# Redesigning a nanobody against a DPANN nucleotidyl transferase domain protein

The target is a polymerase nucleotidyl transferase domain-containing protein from the DPANN group: MGWREDLDRFRGLVEKEYSPEKIILFGSRARGDEFTDSDVDLLIVSEKFENMSFRERMIKMQFLWEGDELLEALCYTPDEFEKKKRQFGIVKKGVEEGIAI

The starting nanobody, numbered sequentially like the target, is: QVQLVESGGGSVQAGGSLRLSCAASGSGFSLFLLGWYRQAPGKQRELVAAIASNGETDYADFVKGRFTISRDNAKNTVYLQMNSLKPEDTAVYYCKAKSPRRLPDLDKYAYWGQGTQVTVSS

The predicted pose of the binder on its target:
Amino acid sequence: MGWREDLDRFRGLVEKEYSPEKIILFGSRARGDEFTDSDVDLLIVSEKFENMSFRERMIKMQFLWEGDELLEALCYTPDEFEKKKRQFGIVKKGVEEGIAI
Amino acid sequence: QVQLVESGGGSVQAGGSLRLSCAASGSGFSLFLLGWYRQAPGKQRELVAAIASNGETDYADFVKGRFTISRDNAKNTVYLQMNSLKPEDTAVYYCKAKSPRRLPDLDKYAYWGQGTQVTVSS
């Protein structure tokens, strides 16, 4: 029932389906300053996203997420991730401040 | 601010069919990810089927084409058509609604129904 247990289950499902190179938890739950209703913020990097639109990726993650919290999953191919992490914005901050899980 | 009420459960012989309904009150239904879960005695609750706001669906492997999830946003209702029922499908079935984002009238992001019993006799 806790968000960490839900995250561990989600990670297992994502690993099985998408063989991700990285899963990074960021935001308040990575810093440890979250409220009960805070989002679960993730960066997920996988070659298997190549033929999926960004919206399709997000919907698939929502199906896998069984927690009650709002999931914010940013899903990139490795090439997209490398480009995005060099730009100012949420991906660069997530890489700098997040926790690989 | 959201209440979910399941109906349509009952007893049926193996091979039979049932249609579960889950009526929602409150706002935001058309945006929710909707799902059916089940829990048999002594087992963990497990996902049966889910349907996203755009109509895309996902099914547990054990469903094997026997069940169909659908939604009617005008009626604030999600359905589970269950065909070719087996005794192994005996469980309490729960409706779940999950918001994909923060909405002004919601007090939480996930809501559960009270459940409806499905019993399949051999």

All structures and binding outcomes here come from computation, not from measurements at the bench.

1. The first step makes four swaps in the binder: leucine 33 to methionine in CDR1, serine 53 to threonine and asparagine 54 to arginine in CDR2, and proline 100 to leucine in CDR3. According to the prediction, this variant binds better than the starting design. Leu100 rests against target Gln62, where proline only grazed target Leu70, and Arg54 lies along target Arg55 despite their shared charge. Positions 33 and 53 keep their partners. Elsewhere, binder Glu56 leaves target Lys60 and Phe63 for a salt bridge with Arg55, and framework residues Tyr37 and Gln44 reach target Glu66 and Arg9. The swaps share the credit, and all four enter the running best.

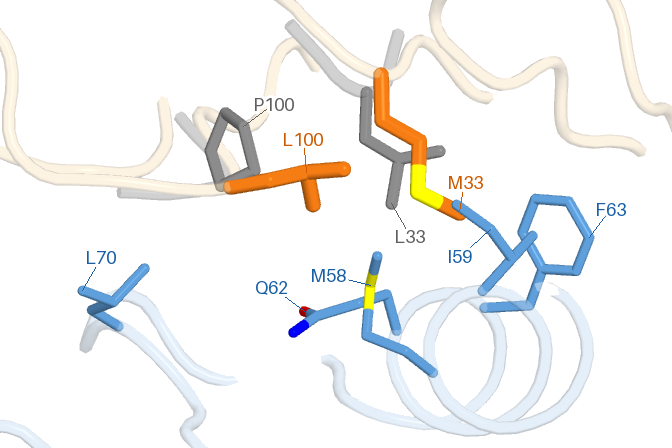
Leucine 33 to methionine and proline 100 to leucine, with old side chains gray, new ones orange, and target residues including Gln62, Phe63 and Leu70 blue. Only one of the repeated predictions is pictured each time, with dashes for its possible hydrogen bonds; the text follows the consensus of the predictions, so the two can differ.

2. In CDR3, the swap is lysine 96 to arginine. Versus the running best, it is predicted to bind about equally well. Lysine hydrogen bonds to the backbone of target Glu66, and arginine's broader tip also engages the backbone of Trp65 and Gly67. Binder Ala110, however, loses its packing against target Asp68, so gains and losses may cancel. Lys96 stays.

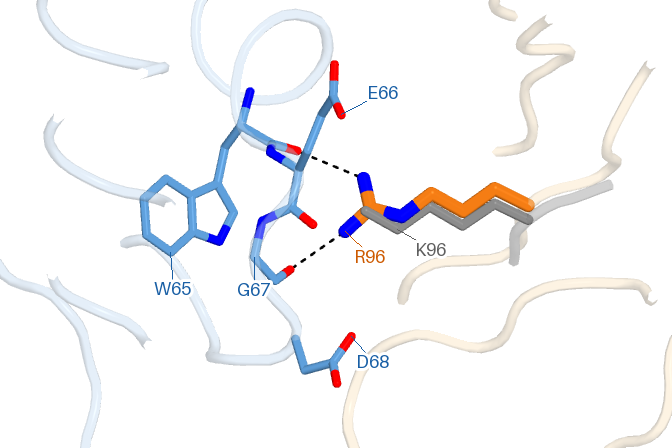
Lysine 96 to arginine, beside target Trp65, Glu66, Gly67 and Asp68.

3. This step changes glutamate 56 to tryptophan in CDR2 and arginine 102 to phenylalanine in CDR3. Predicted binding trails that of the running best by a wide margin. Both old residues form salt bridges, Glu56 with target Arg55 and Arg102 with target Asp39, which uncharged aromatic rings cannot do. That is a plausible cause, but the variant cannot be placed reliably on the target, so its contacts are unknown. Neither swap is kept.

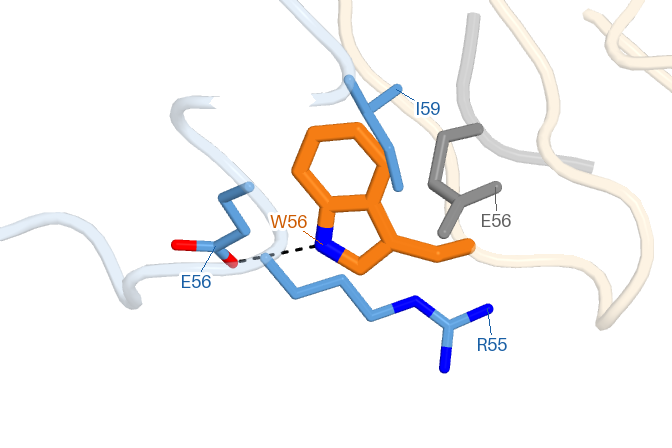
Binder glutamate 56 to tryptophan, near the target's Arg55, Ile59 and its own Glu56.

4. Next come arginine 54 to histidine in CDR2 and tyrosine 109 to arginine in CDR3. Next to the running best, this variant is expected to bind far worse. Beforehand, Arg54 leans on target Arg55 and Tyr109 on target Leu70. Afterward, no dependable arrangement of the complex emerges, leaving it unclear which swap does the damage. Both are dropped.

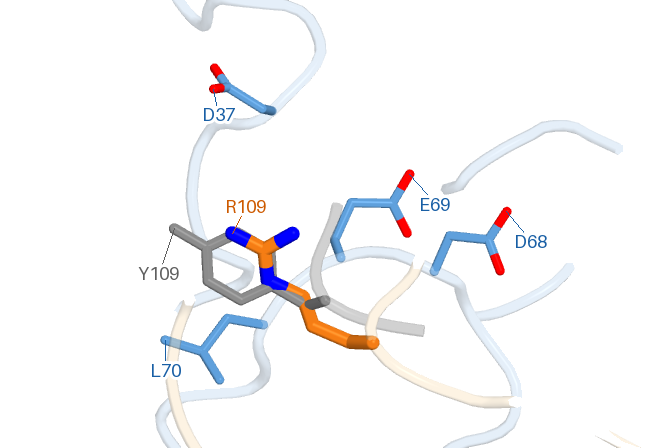
Tyrosine 109 to arginine, with target Asp37, Asp68, Glu69 and Leu70.

5. The binder takes methionine 33 to leucine, alanine 52 to phenylalanine, arginine 54 to aspartate and glutamate 56 to asparagine. So, this variant versus the running best: its computed binding is far weaker. Met33 and Ala52 normally sit against target Phe63, while Arg54 and Glu56 meet target Arg55. Disturbing both patches at once may be too much, though there is no trustworthy structure to confirm it. The running best stands.

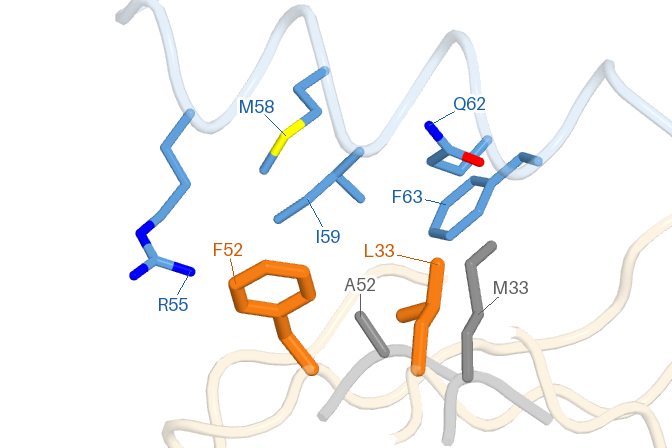
Alanine 52 to phenylalanine and methionine 33 to leucine, facing target Ile59, Gln62 and Phe63.

6. A single swap, arginine 54 to asparagine, restores a starting residue in CDR2. In the model, it leaves the binder less able to bind the target. Asparagine gives up the packing against target Arg55 and only brushes Ile59, and binder Lys98 loses a hydrogen bond to target Gln62. Arginines can stack against one another, and here that contact seems to outweigh the repulsion. Arg54 stays.

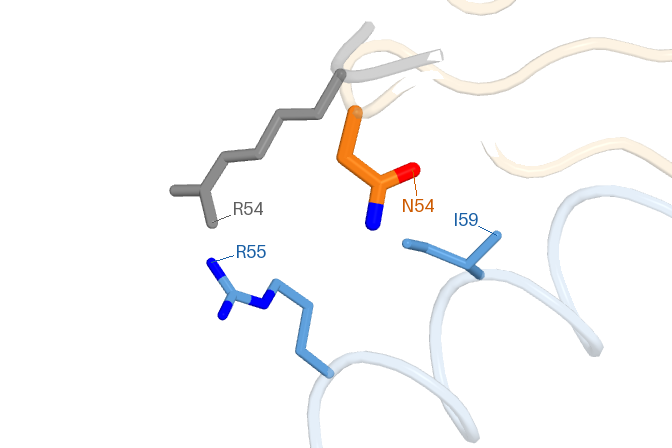
Arginine 54 to asparagine, near target Arg55 and Ile59.

7. This step combines threonine 53 to aspartate and arginine 54 to lysine in CDR2 with lysine 98 to tyrosine and tyrosine 109 to methionine in CDR3. According to the prediction, the variant binds much like the running best. Asp53 forms a salt bridge with target Arg55, and Lys54 packs as arginine did. Tyr98 lies against target Gln62 and Trp65, with its hydrogen bonds to the target backbone shifted to Glu69 and Leu71. Met109 spreads along target Asp68 to Leu70 and pairs backbones with Asp68. The contacts look richer and do not explain the tie. Nothing is carried forward.

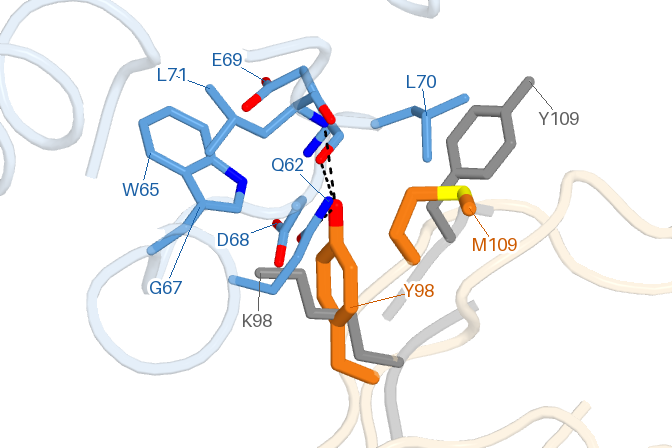
Lysine 98 to tyrosine and tyrosine 109 to methionine, with target Gln62, Trp65 and Gly67 through Leu71.

8. In CDR2, the swaps are glutamate 56 to aspartate and aspartate 58 to leucine. Versus the running best, the pair is predicted to bind worse. Asp56 still pairs with target Arg55. Leu58 touches target Lys60 but loses the salt bridge to it, along with the packing against Phe63, and binder Gln44 lets go of target Arg9. These losses could explain the decline, though neither swap is tested alone. Both are discarded.

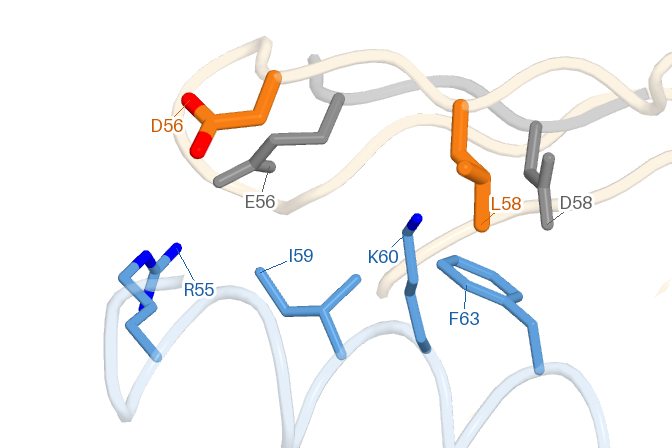
Glutamate 56 to aspartate and aspartate 58 to leucine, beside target Arg55, Lys60 and Phe63.

9. Here the swap is leucine 100 to phenylalanine in CDR3. Modelled binding resembles that of the running best. The ring keeps leucine's contact with target Gln62 and extends to target Met58, while binder Lys98 loses a hydrogen bond to Gln62. The site appears to have room for a larger hydrophobic group without rewarding it, and Leu100 remains.

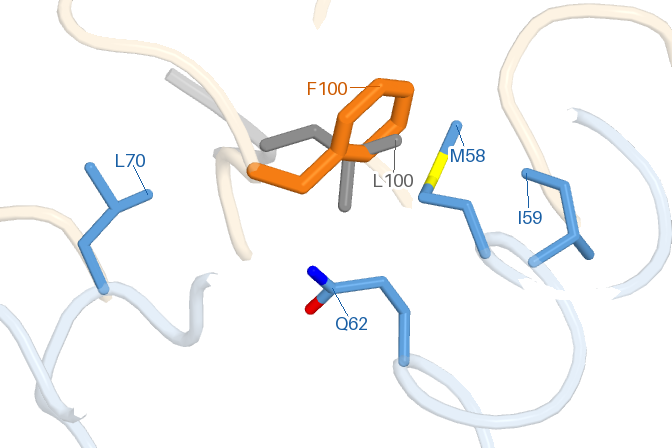
Leucine 100 to phenylalanine, near target Met58 and Gln62.

10. At the start of CDR2, this step changes alanine 50 to threonine. Next to the running best, the variant is predicted to bind worse. Both residues touch target Phe63, and binder Met33 even gains contact with target Ile59, so the contacts offer no clear cause. A branched, polar side chain may simply fit less comfortably against the ring than a methyl group does. Ala50 is retained.

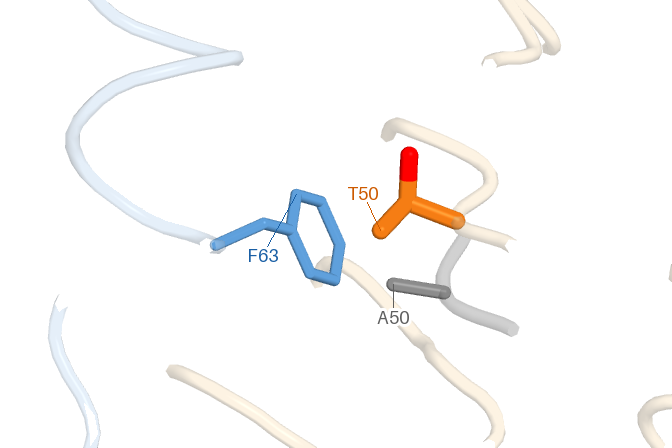
Alanine 50 to threonine, next to target Phe63.

11. Alanine 52 to phenylalanine in CDR2 arrives with tyrosine 109 to asparagine in CDR3. So, this variant versus the running best: they are computed to bind about the same. Phe52 keeps target Ile59 and Phe63 and adds Gln62, while Asn109 still meets target Leu70. Binder Arg102 gains contacts with target Asp37 and Leu70, but binder Arg54 no longer packs against target Arg55. The trade looks even and suggests that the tyrosine ring is dispensable. Neither swap is adopted.

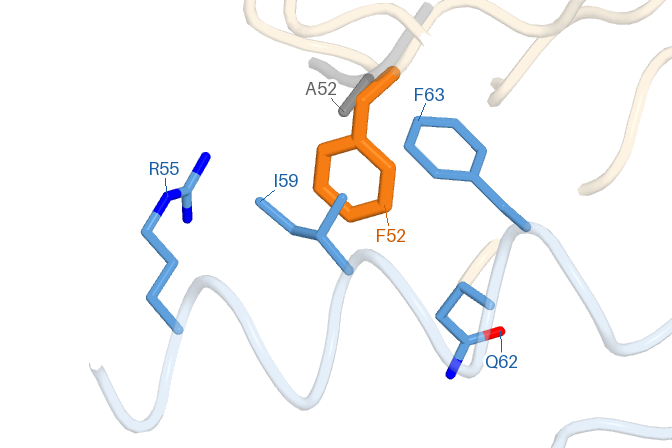
Alanine 52 to phenylalanine, with target Arg55, Ile59, Gln62 and Phe63.

12. The binder now takes glycine 55 to aspartate, glutamate 56 to aspartate, lysine 98 to glutamine and leucine 100 to proline. Together they are expected to leave it less able to bind. In CDR2, position 55 still has no lasting partner, and Asp56 holds the salt bridge to target Arg55. In CDR3, the hydrogen bonds from Lys98 to target Gln62 and Trp65, and the packing of Leu100, fade to glancing contact. That loosening is a likely cause, and the set is dropped.

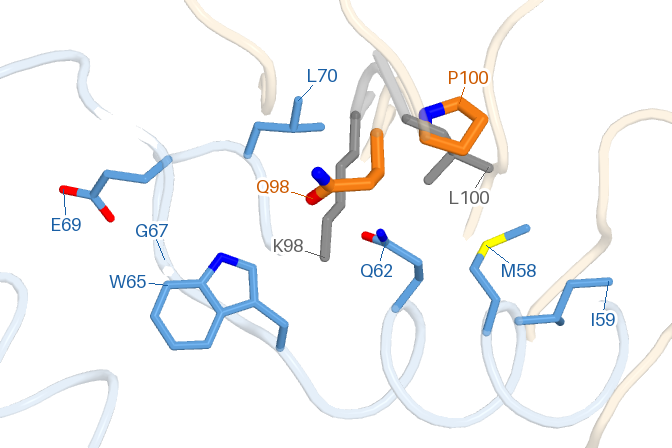
Lysine 98 to glutamine and leucine 100 to proline, near target Gln62, Trp65 and Leu70.

13. This step swaps leucine 100 to isoleucine in CDR3. According to the prediction, the variant binds about as well as the running best. Like phenylalanine, isoleucine keeps the contact with target Gln62 and adds target Met58. The exact shape of a sizeable hydrophobic side chain seems to matter little here. Leu100 stays.

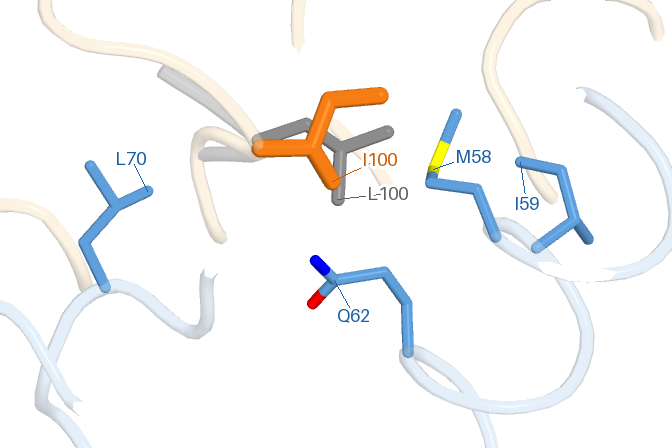
Leucine 100 to isoleucine, beside target Met58 and Gln62.

14. Glutamate 56 to asparagine in CDR2 is paired with lysine 98 to arginine in CDR3. Versus the running best, the pair binds worse in the model. Neutral Asn56 loses the salt bridge to target Arg55 and only skims Phe63. Arg98 rests on target Trp65 and bonds to the backbone of Gly67 and Glu69, abandoning Gln62. Either change could be responsible, and neither is kept.

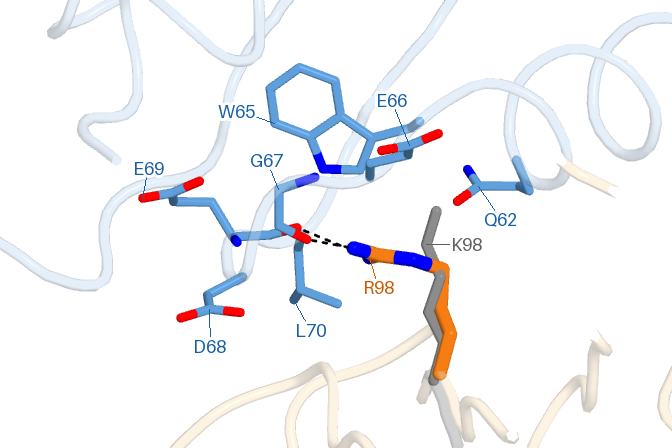
Lysine 98 to arginine, with target Gln62, Trp65, Gly67 and Glu69.

15. These swaps span all three binder loops: methionine 33 to isoleucine, arginine 54 to asparagine, lysine 98 to arginine and serine 99 to proline. Predicted binding falls far behind that of the running best. Ile33 and Pro99 keep their predecessors' contacts, and Arg98 holds target Gln62 but not Trp65. Asn54 leaves target Arg55, and binder Glu56 switches from Arg55 to target Lys60, which loses its salt bridge with binder Asp58. Asn54 is unfavorable alone in step 6, so it probably explains part of the drop. The running best is unchanged.

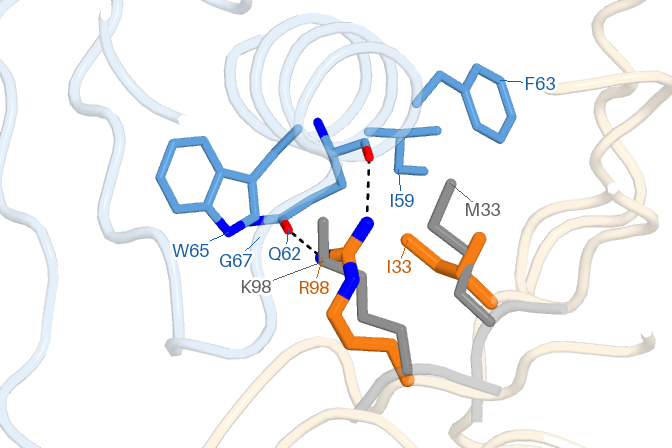
Lysine 98 to arginine and methionine 33 to isoleucine, near target Gln62, Phe63 and Trp65.

16. Within CDR3, the swaps are lysine 98 to glutamine and tyrosine 109 to glycine. Next to the running best, this variant is predicted to bind better. Gln98 releases target Trp65 but hydrogen bonds to the side chain and backbone of Gln62, which it scarcely reaches amid the other swaps of step 12. Gly109 trades packing against target Leu70 for a backbone-to-backbone hydrogen bond with Asp68, and binder Arg102 gains a bond to the backbone of target Asp37. Glycine's flexibility may help the loop settle, although the two swaps cannot be separated. Both join the running best.

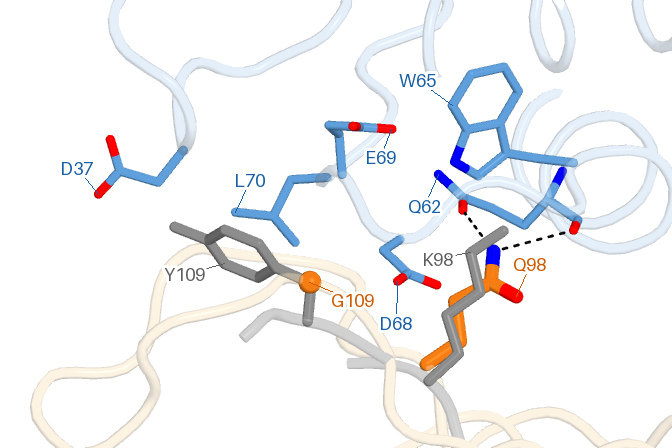
Lysine 98 to glutamine and tyrosine 109 to glycine, with target Asp37, Gln62, Asp68 and Leu70.

17. Aspartate 58 to arginine reverses a charge in CDR2. The swap is expected to leave the binder far better able to bind the target. Aspartate forms a salt bridge with target Lys60, whereas arginine forms one with target Glu17, and both lie against target Phe63. The longer side chain probably anchors the binder to another helical part of the target while still covering the ring. Made alone, this swap earns the credit and enters the running best.

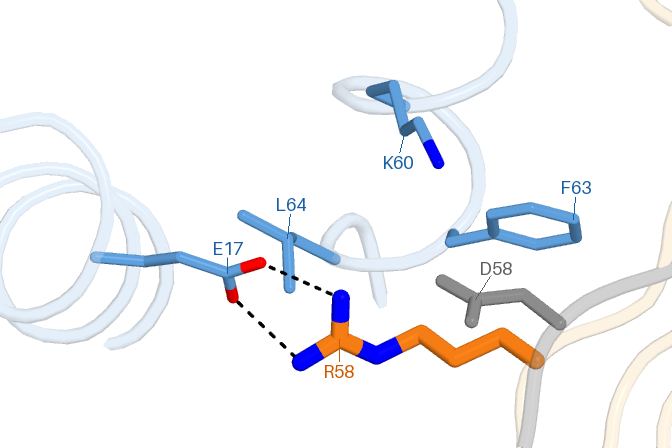
Aspartate 58 to arginine, among target Glu17, Lys60, Phe63 and Leu64.

18. In CDR3, the swap is arginine 101 to serine. According to the prediction, binding is essentially no different from that of the running best. Either residue only grazes target Leu70, which suggests that neither length nor charge contributes much here. Arg101 is retained.

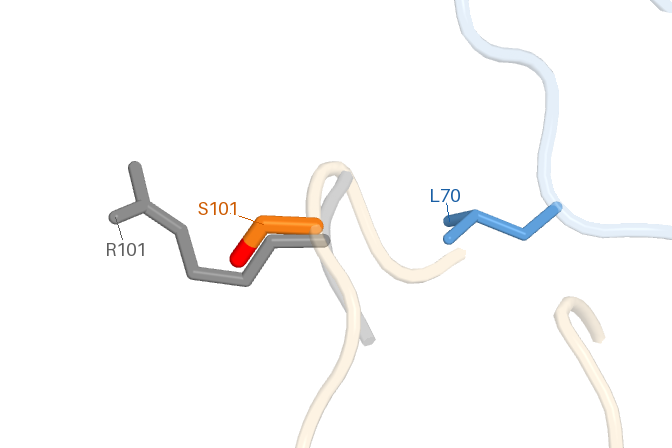
Arginine 101 to serine, near target Leu70.

The overall best is the design from step 17, which is predicted to bind far better than the start and has a confidently modelled interface. It carries Met33, Thr53, Arg54 and Leu100 from step 1, Gln98 and Gly109 from step 16, and Arg58 from step 17.

Its sequence is: QVQLVESGGGSVQAGGSLRLSCAASGSGFSLFMLGWYRQAPGKQRELVAAIATRGETRYADFVKGRFTISRDNAKNTVYLQMNSLKPEDTAVYYCKAQSLRRLPDLDKGAYWGQGTQVTVSS

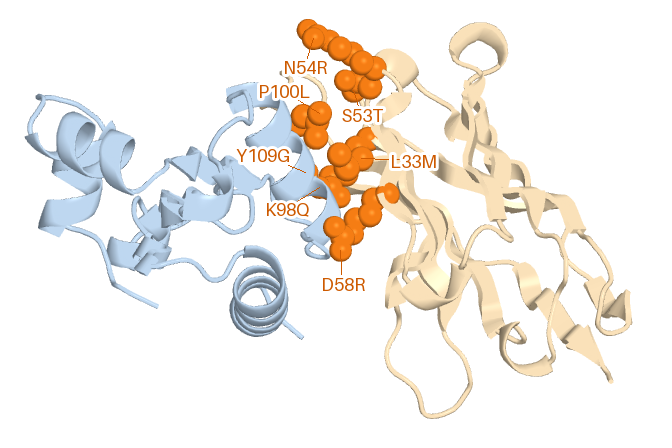
The whole final complex, with the target pale blue, the binder pale orange and the side chains that differ from the start as orange spheres.

What does this target want from a binder? The predictions favor hydrophobic cover for its helical face at Met58, Ile59, Gln62 and Phe63, supplied by binder Met33, Ala50, Ala52 and Leu100. Position 50 prefers alanine to threonine, while position 100 accepts leucine, isoleucine or phenylalanine. Around that patch, they favor well-placed charges: above all binder Arg58 reaching target Glu17, along with an acid at binder 56 and a long side chain at 54 for target Arg55, and binder Arg102 for target Asp39.

From target Gln62 through the loop to Asp68, the favored design relies largely on hydrogen bonds, many to backbone. These come from binder Lys96, Gln98 and Trp112 and the main chain of Gly109 and Ala110. Framework Tyr37 and Gln44 add contacts with target Glu66 and Arg9.

The predictions argue against shortening binder Arg54 to asparagine, and against combinations that strip the charge from binder positions 56, 58 or 102. They also give little reason to add bulk merely to touch more of the target, since extra contacts repeatedly leave computed binding no better.